User: What is the starting design, and how does it sit on its target?

Advisor: It is a nanobody whose predicted position on the target, aminodeoxychorismate lyase from the Microgenomates group, is uncertain. All structures and binding effects here come from computational prediction, not measurement.

User: These are the sequences, each numbered sequentially rather than by an antibody scheme.

Target: MELELAAKKAGLTQVEIITLASIIERESKGGKDSPIIAGILLKRWREGWPLQADATVQYALANQRNSMGKDWQEVDWWPTKLTKDDLKINSPYNTYQYKGLPPGPICNPGLASIEAIIYPQETDYWFYLSNSQGKIHYAKTAEEHSENIEKYLK

Nanobody: QVQLVETGGGLVQAGGSLRLSCAASGNTLFFPYMGWFRQAPGKQRELVAAIAYYGITNYADSVKGRFTISRDNTKGSVYLQMNSLKPEDTAVYYCAAGQFLSNGRIKVYWGRGTQVTVSS

Predicted complex (target, then binder):
């Protein structure tokens, strides 16, 4: 897919597409969920909501830890659980602390994630979460989202 | 499928300056962080400087105030300006780039290195 043509069609810059797609890549298992999550993220961004994407905080923590270390190692240290204090990390990538897109991508997104940003599914959902098995549960309101957290995240 | 190529090494007198350049090529130019490592004969490779995609930097204590790292994200390039060079800066300097894979692992790409020799 030619990214320049896709960006023009979507009304987005190439950097914006790659940045958003990189978040989708980390937040979704793929399949039907990627376009729905893309719809939620685009709606939040355009409506002035913080994205509040856990993957951006995970990236900030991982990047800070690795760039601050004296030896870079190929390890599986992308943090899988975030604490309340982790969400306060001082990084322009922290979408809990800053509105808008992070300064750039958090990984190299695949084609499916790029396509999800270009062809998002319109949705009434504003929230999502992933359970331990990778199933996504959506919500239209903060109250529904809180119910999903209680039901599906222990 | 990602290659890193260093240039700018050479022989320099103590107190002098060099500027190292590293160009990435391959299927991606988006790296969360890039950096420079060095290895002197008989020593372990050590981090010299690192720079995140958004510009935050980290330096080894031994080079703070003398070396400056920068990057050009559109070219996938990283640079090291080395000033006030000392004989103990003599080493092979390696460019490195880190990538977060979609599976949550970190992949590190390494250049072949460029020799820097600082004579007294």
């Amino acid at each position: 897919m030619e990214l320049e043509l896709a960006a023009k069609k979507a009304g987005l810059t190439q950097v914006e597409i790659i940045t958003l797609a990189s978040i989708i890549e980390r937040e979704s298992k793929g399949g039907k969920d990627s376009p729905i999550i893309a719809g939620i993220l685009l709606k939040r961004w355009r409506e002035g909501w913080p994205l509040q994407a856990d993957a951006t905080v995970q990236y900030a923590l991982a990047n800070q830890r690795n760039s601050m270390g004296k030896d870079w190692q190929e390890v599986d240290w992308w943090p899988t659980k975030l604490t309340k204090d982790d969400l306060k990390i001082n990084s322009p990538y922290n979408t809990y602390q800053y509105k808008g897109l992070p300064p750039g991508p958090i990984c190299n997104p695949g084609l499916a994630s790029i396509e999800a940003i270009i062809y998002p599914q319109e949705t009434d959902y504003w929230f999502y979460l992933s359970n331990s098995q990778g199933k996504i549960h959506y919500a239209k309101t903060a109250e529904e989202h809180s119910e999903n957290i209680e039901k599906y995240l222990k | 499928q990602v290659q890193l190529v260093e240039t700018g090494g050479g022989l320099v007198q103590a107190g002098g300056s060099l500027r190292l350049s590293c160009a990435a090529s391959g299927n991606t130019l988006f790296f969360p962080y890039m950096g420079w490592f060095r290895q002197a004969p008989g020593k372990q490779r050590e981090l010299v400087a690192a720079i995140a995609y958004y510009g935050i930097t980290n330096y080894a204590d031994s080079v703070k105030g003398r070396f400056t790292i920068s990057r050009d994200n559109t070219k996938g390039s990283v640079y090291l300006q080395m000033n006030s060079l000392k004989p103990e800066d003599t080493a092979v300097y390696y460019c490195a780039a880190g990538q977060f894979l979609s599976n949550g692992r970190i992949k590190v790409y390494w250049g072949r290195g460029t020799q820097v020799t600082v004579s007294s």

What do the nanobody replacements F30→T and P32→N in CDR1 do?

Advisor: They are predicted to improve binding greatly, and both are carried forward. A defined pose emerges: T30 rests against the target's P105, C107 and N108, while N32 hydrogen-bonds to its Y59 and P105 backbone. Small polar side chains seem to suit this surface, though neither replacement is isolated.

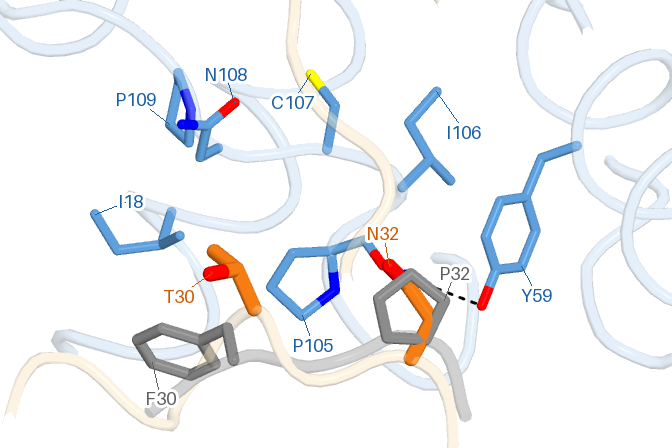
F30→T and P32→N near the target's Y59, P105, C107 and N108, with old side chains gray, new ones orange and target residues blue. Dashes in these pictures mark polar contacts in a single prediction; only those that persist from model to model count as bonds in the text.

User: What about G35→I in CDR1 with N103→S in CDR3?

Advisor: The pair is computed to be unfavorable against the best design so far. G35 only grazes the target's W72, whereas isoleucine meets both W72 and M68. However, the nanobody's Y33 and A96 lose W72, perhaps displaced by the added bulk. Position 103 stays marginal, near the target's R26.

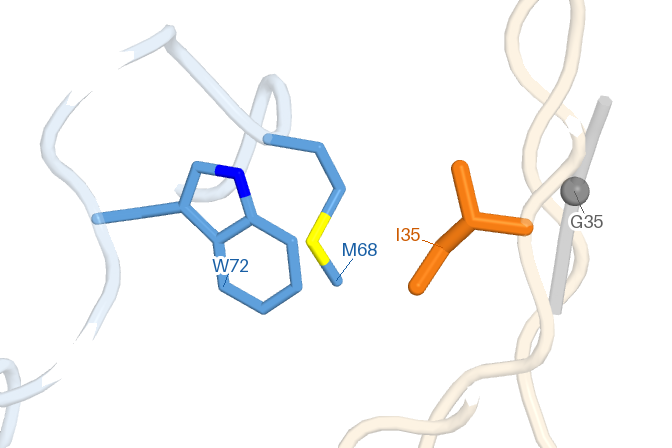
G35→I beside the target's M68 and W72.

User: And Y53→R in CDR2 with R105→H in CDR3?

Advisor: This variant is predicted to impair binding severely. Y53 lies against the target's G104 and P105, while arginine only brushes Y93 and P105. H105 gains contacts that R105 lacks, with the target's E74 and V75, but these apparently cannot compensate.

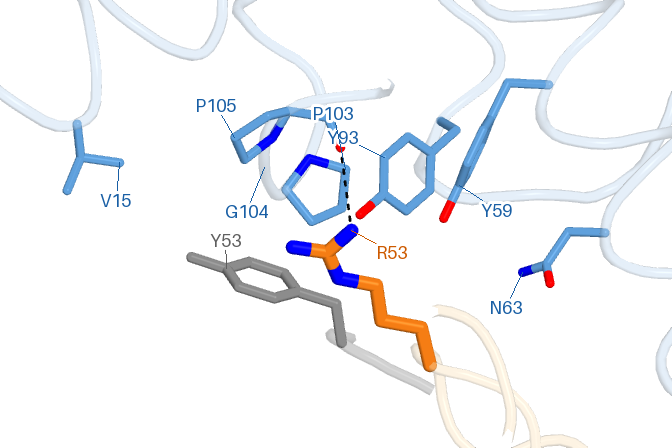
Y53→R near the target's Y93, G104 and P105.

User: How do G98→N and F100→Y in CDR3 fare?

Advisor: They are computed to be favorable and join the best design so far. Position 98 goes from skimming the target's W72 to hydrogen-bonding with its D71 backbone. Y100 keeps phenylalanine's contacts with the target's Y59, A62 and W77, loses C107 and N108, and hydrogen-bonds to D71. The nanobody's N32 swaps its P105 bond for one to N63, its K107 forms a salt bridge with E74, and its V108 bonds to E74 through the backbone. The added polar links may explain the gain.

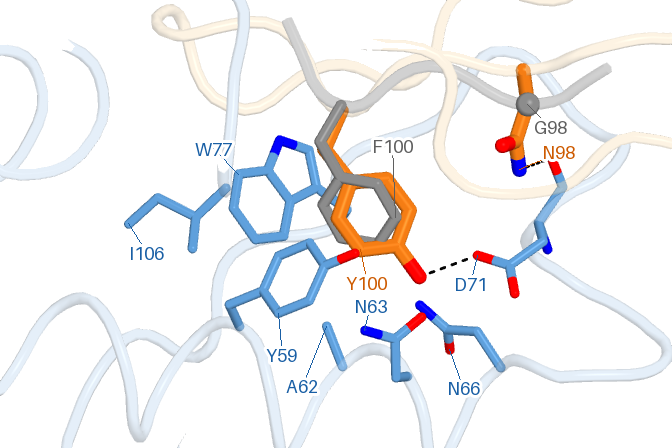
G98→N and F100→Y among the target's Y59, A62, D71 and W77.

User: What happens with G35→S and, in CDR3, G104→E?

Advisor: The result is computed to be strongly unfavorable, with no reliable pose. The nanobody's G104 normally pairs backbone to backbone with the target's W77. That approach may need glycine's flexibility, but G35 changes too.

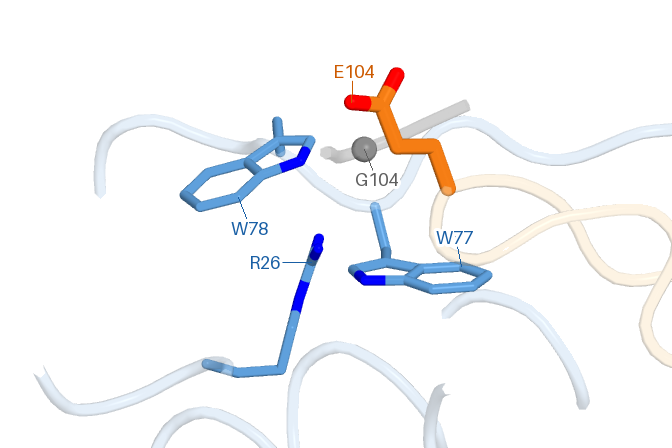
G104→E near the target's R26, W77 and W78.

User: What does N32→V do alone?

Advisor: It is predicted to impair binding. Valine still touches the target's Y59 but cannot reproduce asparagine's hydrogen bonds to Y59 and N63. The amide therefore seems to matter beyond filling space.

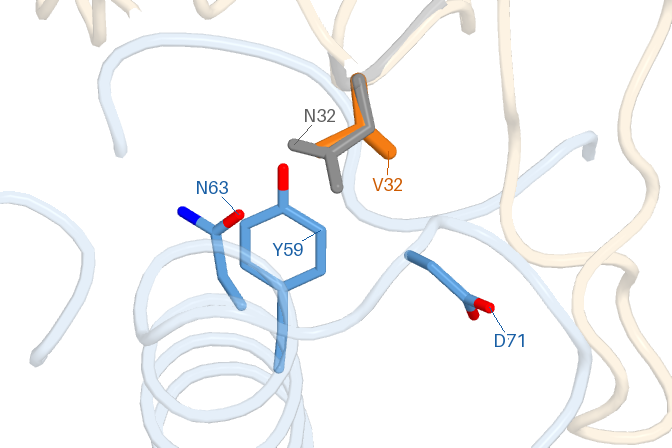
N32→V beside the target's Y59 and N63.

User: How about N98→E with L101→M in CDR3?

Advisor: Together they are computed to be unfavorable. E98 trades the bond to the target's D71 backbone for one to N66 and contact with W72. M101 loses leucine's backbone bond to W77 and only grazes the target's C107 and N108. The nanobody's S102 and G104 also lose backbone bonds, suggesting that CDR3 shifts.

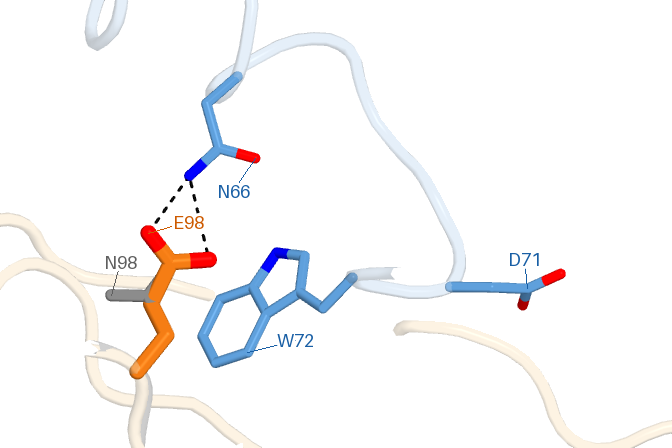
N98→E near the target's N66, D71 and W72.

User: And Y33→W in CDR1 with A50→V in CDR2?

Advisor: These are predicted to impair binding heavily, leaving the pose uncertain. Y33 normally lies against the target's S67, D71 and W72, and A50 just reaches W72. Enlarging both may crowd that tryptophan.

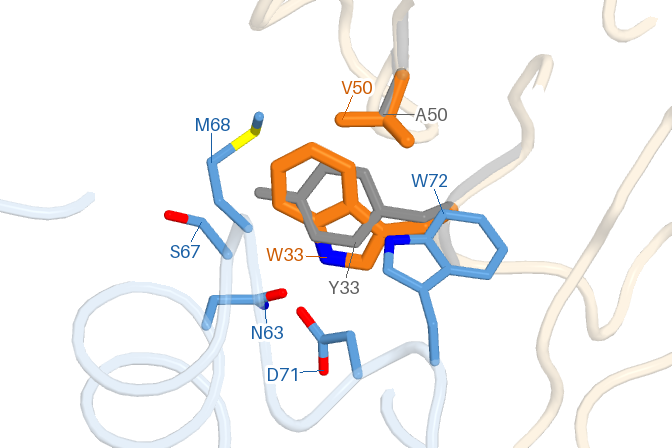
Y33→W and A50→V, laid onto the earlier design's pose, near the target's S67, D71 and W72.

User: What about Y53→I by itself?

Advisor: It is computed to be very unfavorable. Tyrosine covers the target's P103 and G104, whereas isoleucine makes only slight contact with Y93. Considering arginine too, this loop appears to prefer a flat ring, with hydrophobicity alone being insufficient.

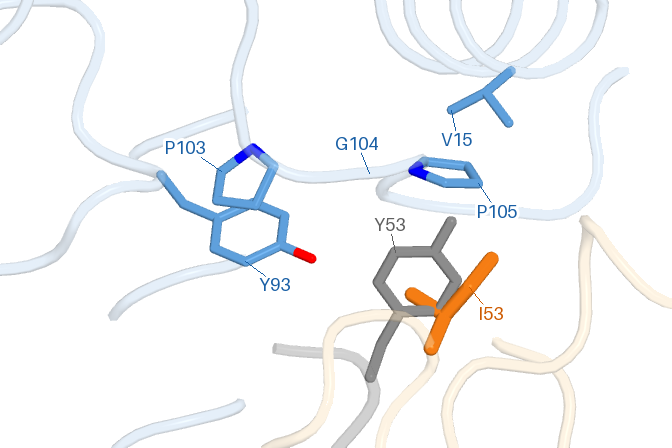
Y53→I near the target's Y93, P103 and G104.

User: What follows from A96→Y and N98→K in CDR3?

Advisor: The variant is predicted to impair binding sharply. A96 sits against the target's W72, but tyrosine merely skims M68. K98 bonds to the backbone of the target's N66 instead of D71. The nanobody's Y33 loses W72 and its V108 loses E74, so the larger side chains may push this loop away.

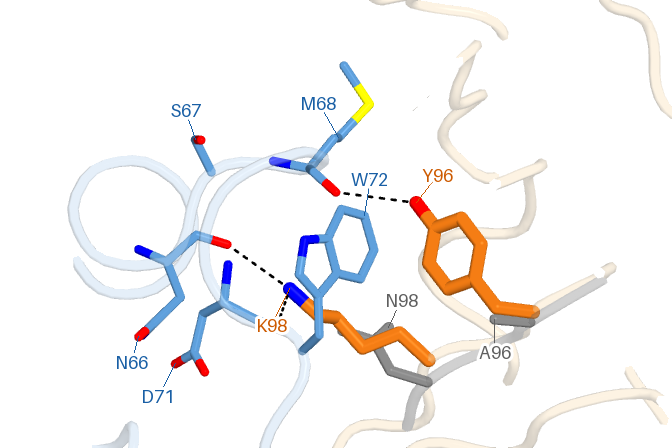
A96→Y and N98→K near the target's N66, M68, D71 and W72.

User: And N32→F with Y100→D?

Advisor: That combination is computed to be highly unfavorable. F32 touches the target's Y59 but lacks asparagine's hydrogen bonds. D100 reaches the target's C107 and N108 backbone while giving up Y59, A62, D71 and W77. A short, charged side chain probably substitutes poorly for a ring among these aromatic residues.

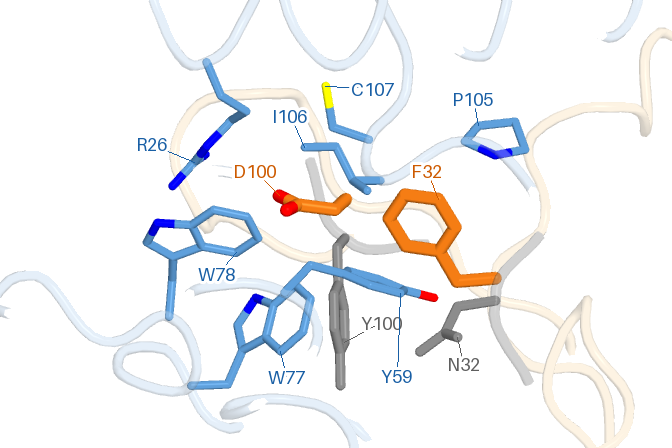
N32→F and Y100→D near the target's Y59, W77 and C107.

User: How does G35→F with G104→K fare?

Advisor: It is predicted to impair binding substantially. F35 contacts the target's W72, but the nanobody's Y33 and A96 lose it. K104 gives up glycine's backbone pairing with W77 and lies against the target's W78 and R26, where the like charges may repel.

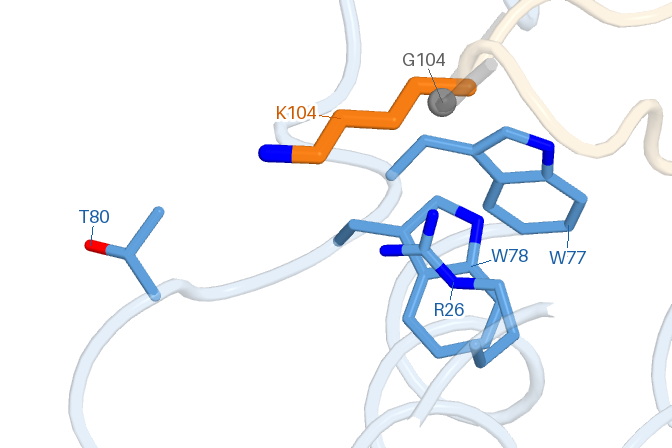
G104→K beside the target's R26, W77 and W78.

User: What about N98→Y with G104→N?

Advisor: These are computed to be markedly unfavorable, and no dependable pose remains. Both original residues hydrogen-bond to the target's backbone, at D71 and W77 respectively. Even an uncharged side chain may fit poorly at 104, although the tyrosine could be responsible.

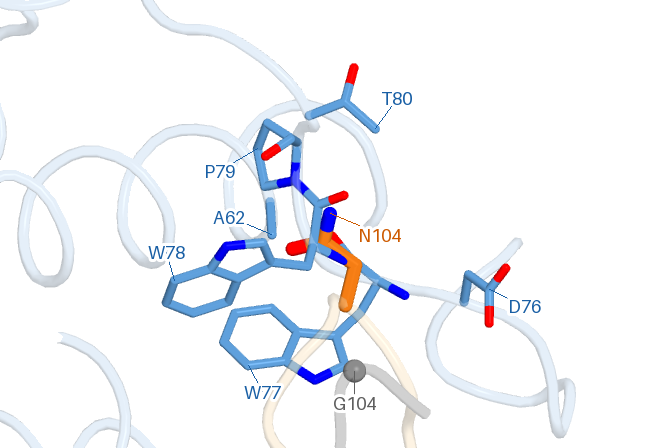
G104→N, laid onto the earlier design's pose, near the target's D76, W77 and W78.

User: And Y33→D with V108→Y in CDR3?

Advisor: The pair is predicted to impair binding greatly, again without a settled pose. The nanobody's Y33 and V108 both normally touch the target's W72, and V108 also holds E74. Removing one ring and adding another may disrupt that fit.

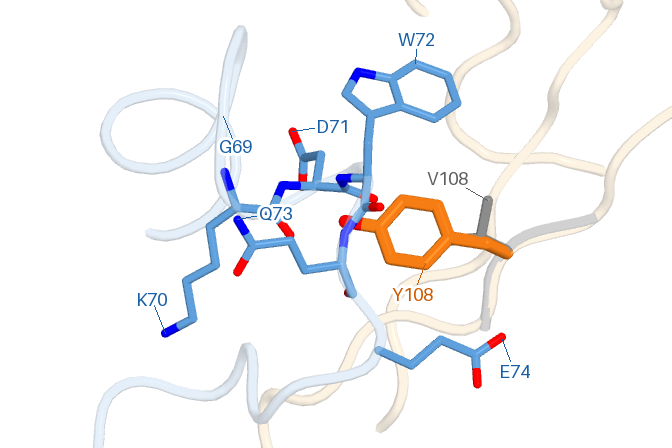
V108→Y, laid onto the earlier design's pose, near the target's W72 and E74.

User: What do G35→Y and, in CDR3, I106→T do?

Advisor: They are computed to be unfavorable. Y35 meets the target's G69 and W72, but the nanobody's Y33 and A96 lose W72, as in the other variants with bulk at 35. I106 touches the target's D71 and W77 and pairs with its V75 backbone, whereas the smaller, more polar threonine only brushes Q73, V75 and W77.

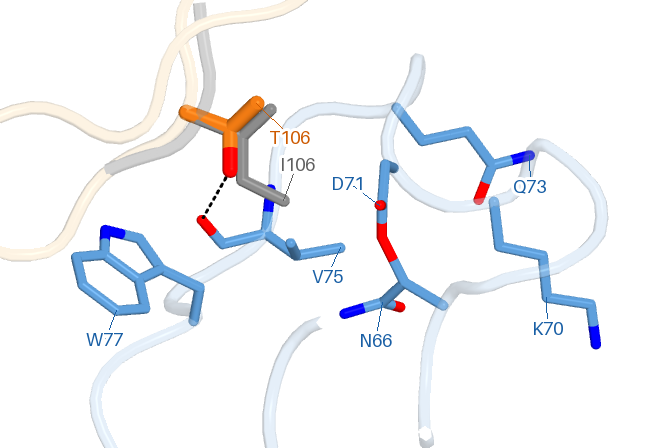
I106→T near the target's D71, V75 and W77.

User: What about K107→E in CDR3?

Advisor: It is predicted to improve binding greatly and is kept. Lysine's salt bridge with the target's E74 disappears, and glutamate hardly touches that residue. Meanwhile, the nanobody's Y33 moves from S67 to the target's M68 and G69, hydrogen-bonding to the M68 backbone, and its S102 loses a bond to N108. This rearrangement may help, but the contacts do not clearly explain so large a gain.

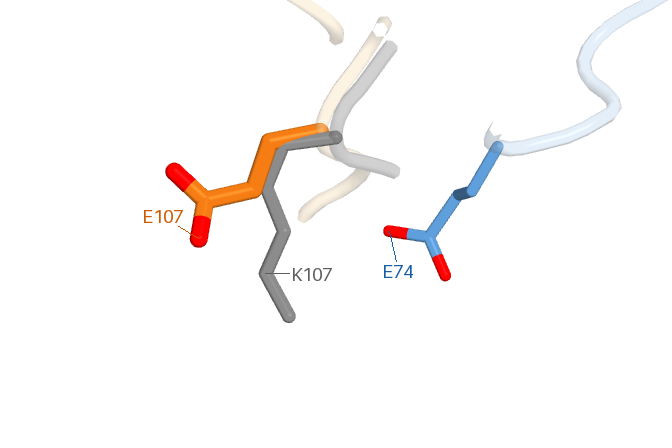
K107→E beside the target's E74.

User: Which design is best overall?

Advisor: The one carrying F30→T, P32→N, G98→N, F100→Y and K107→E. It has a confidently modelled interface and is predicted to bind far better than the start.

Final nanobody: QVQLVETGGGLVQAGGSLRLSCAASGNTLTFNYMGWFRQAPGKQRELVAAIAYYGITNYADSVKGRFTISRDNTKGSVYLQMNSLKPEDTAVYYCAANQYLSNGRIEVYWGRGTQVTVSS

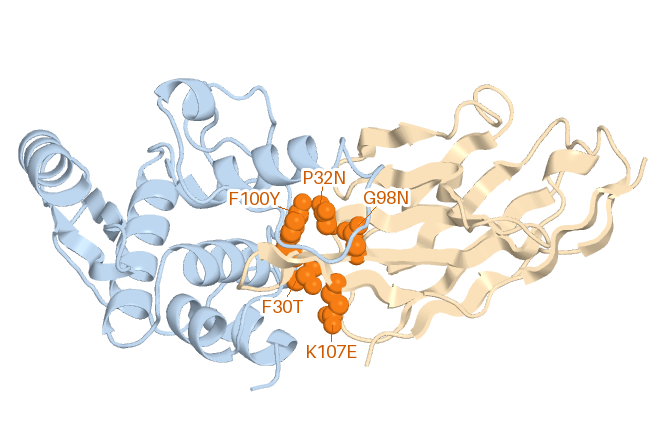
The whole final complex, with the target pale blue, the nanobody pale orange and side chains that differ from the start as orange spheres.

User: What does this target want from a binder?

Advisor: The predictions favor a small polar T30 against the target's P105, C107 and N108, and an amide at 32 bonding to its Y59 and N63. They favor aromatic rings at 53, over the target's P103 to P105, and at 100, among its Y59, A62, W77 and W78. In the final model, Y100 hydrogen-bonds to N63 and N66 rather than D71.

The target's W72 is enclosed by the nanobody's Y33, F37, A96, N98 and V108, with glycine retained at 35. The nanobody's G104, I106 and V108 use their backbones to hold the target's E74 to W77 stretch, and position 107 favors glutamate over lysine despite the lost salt bridge.

The predictions argue against valine at 32 and isoleucine at 53. They also discourage extra bulk around W72, side chains at 104 and losing the ring at 100, though that evidence comes only from paired replacements.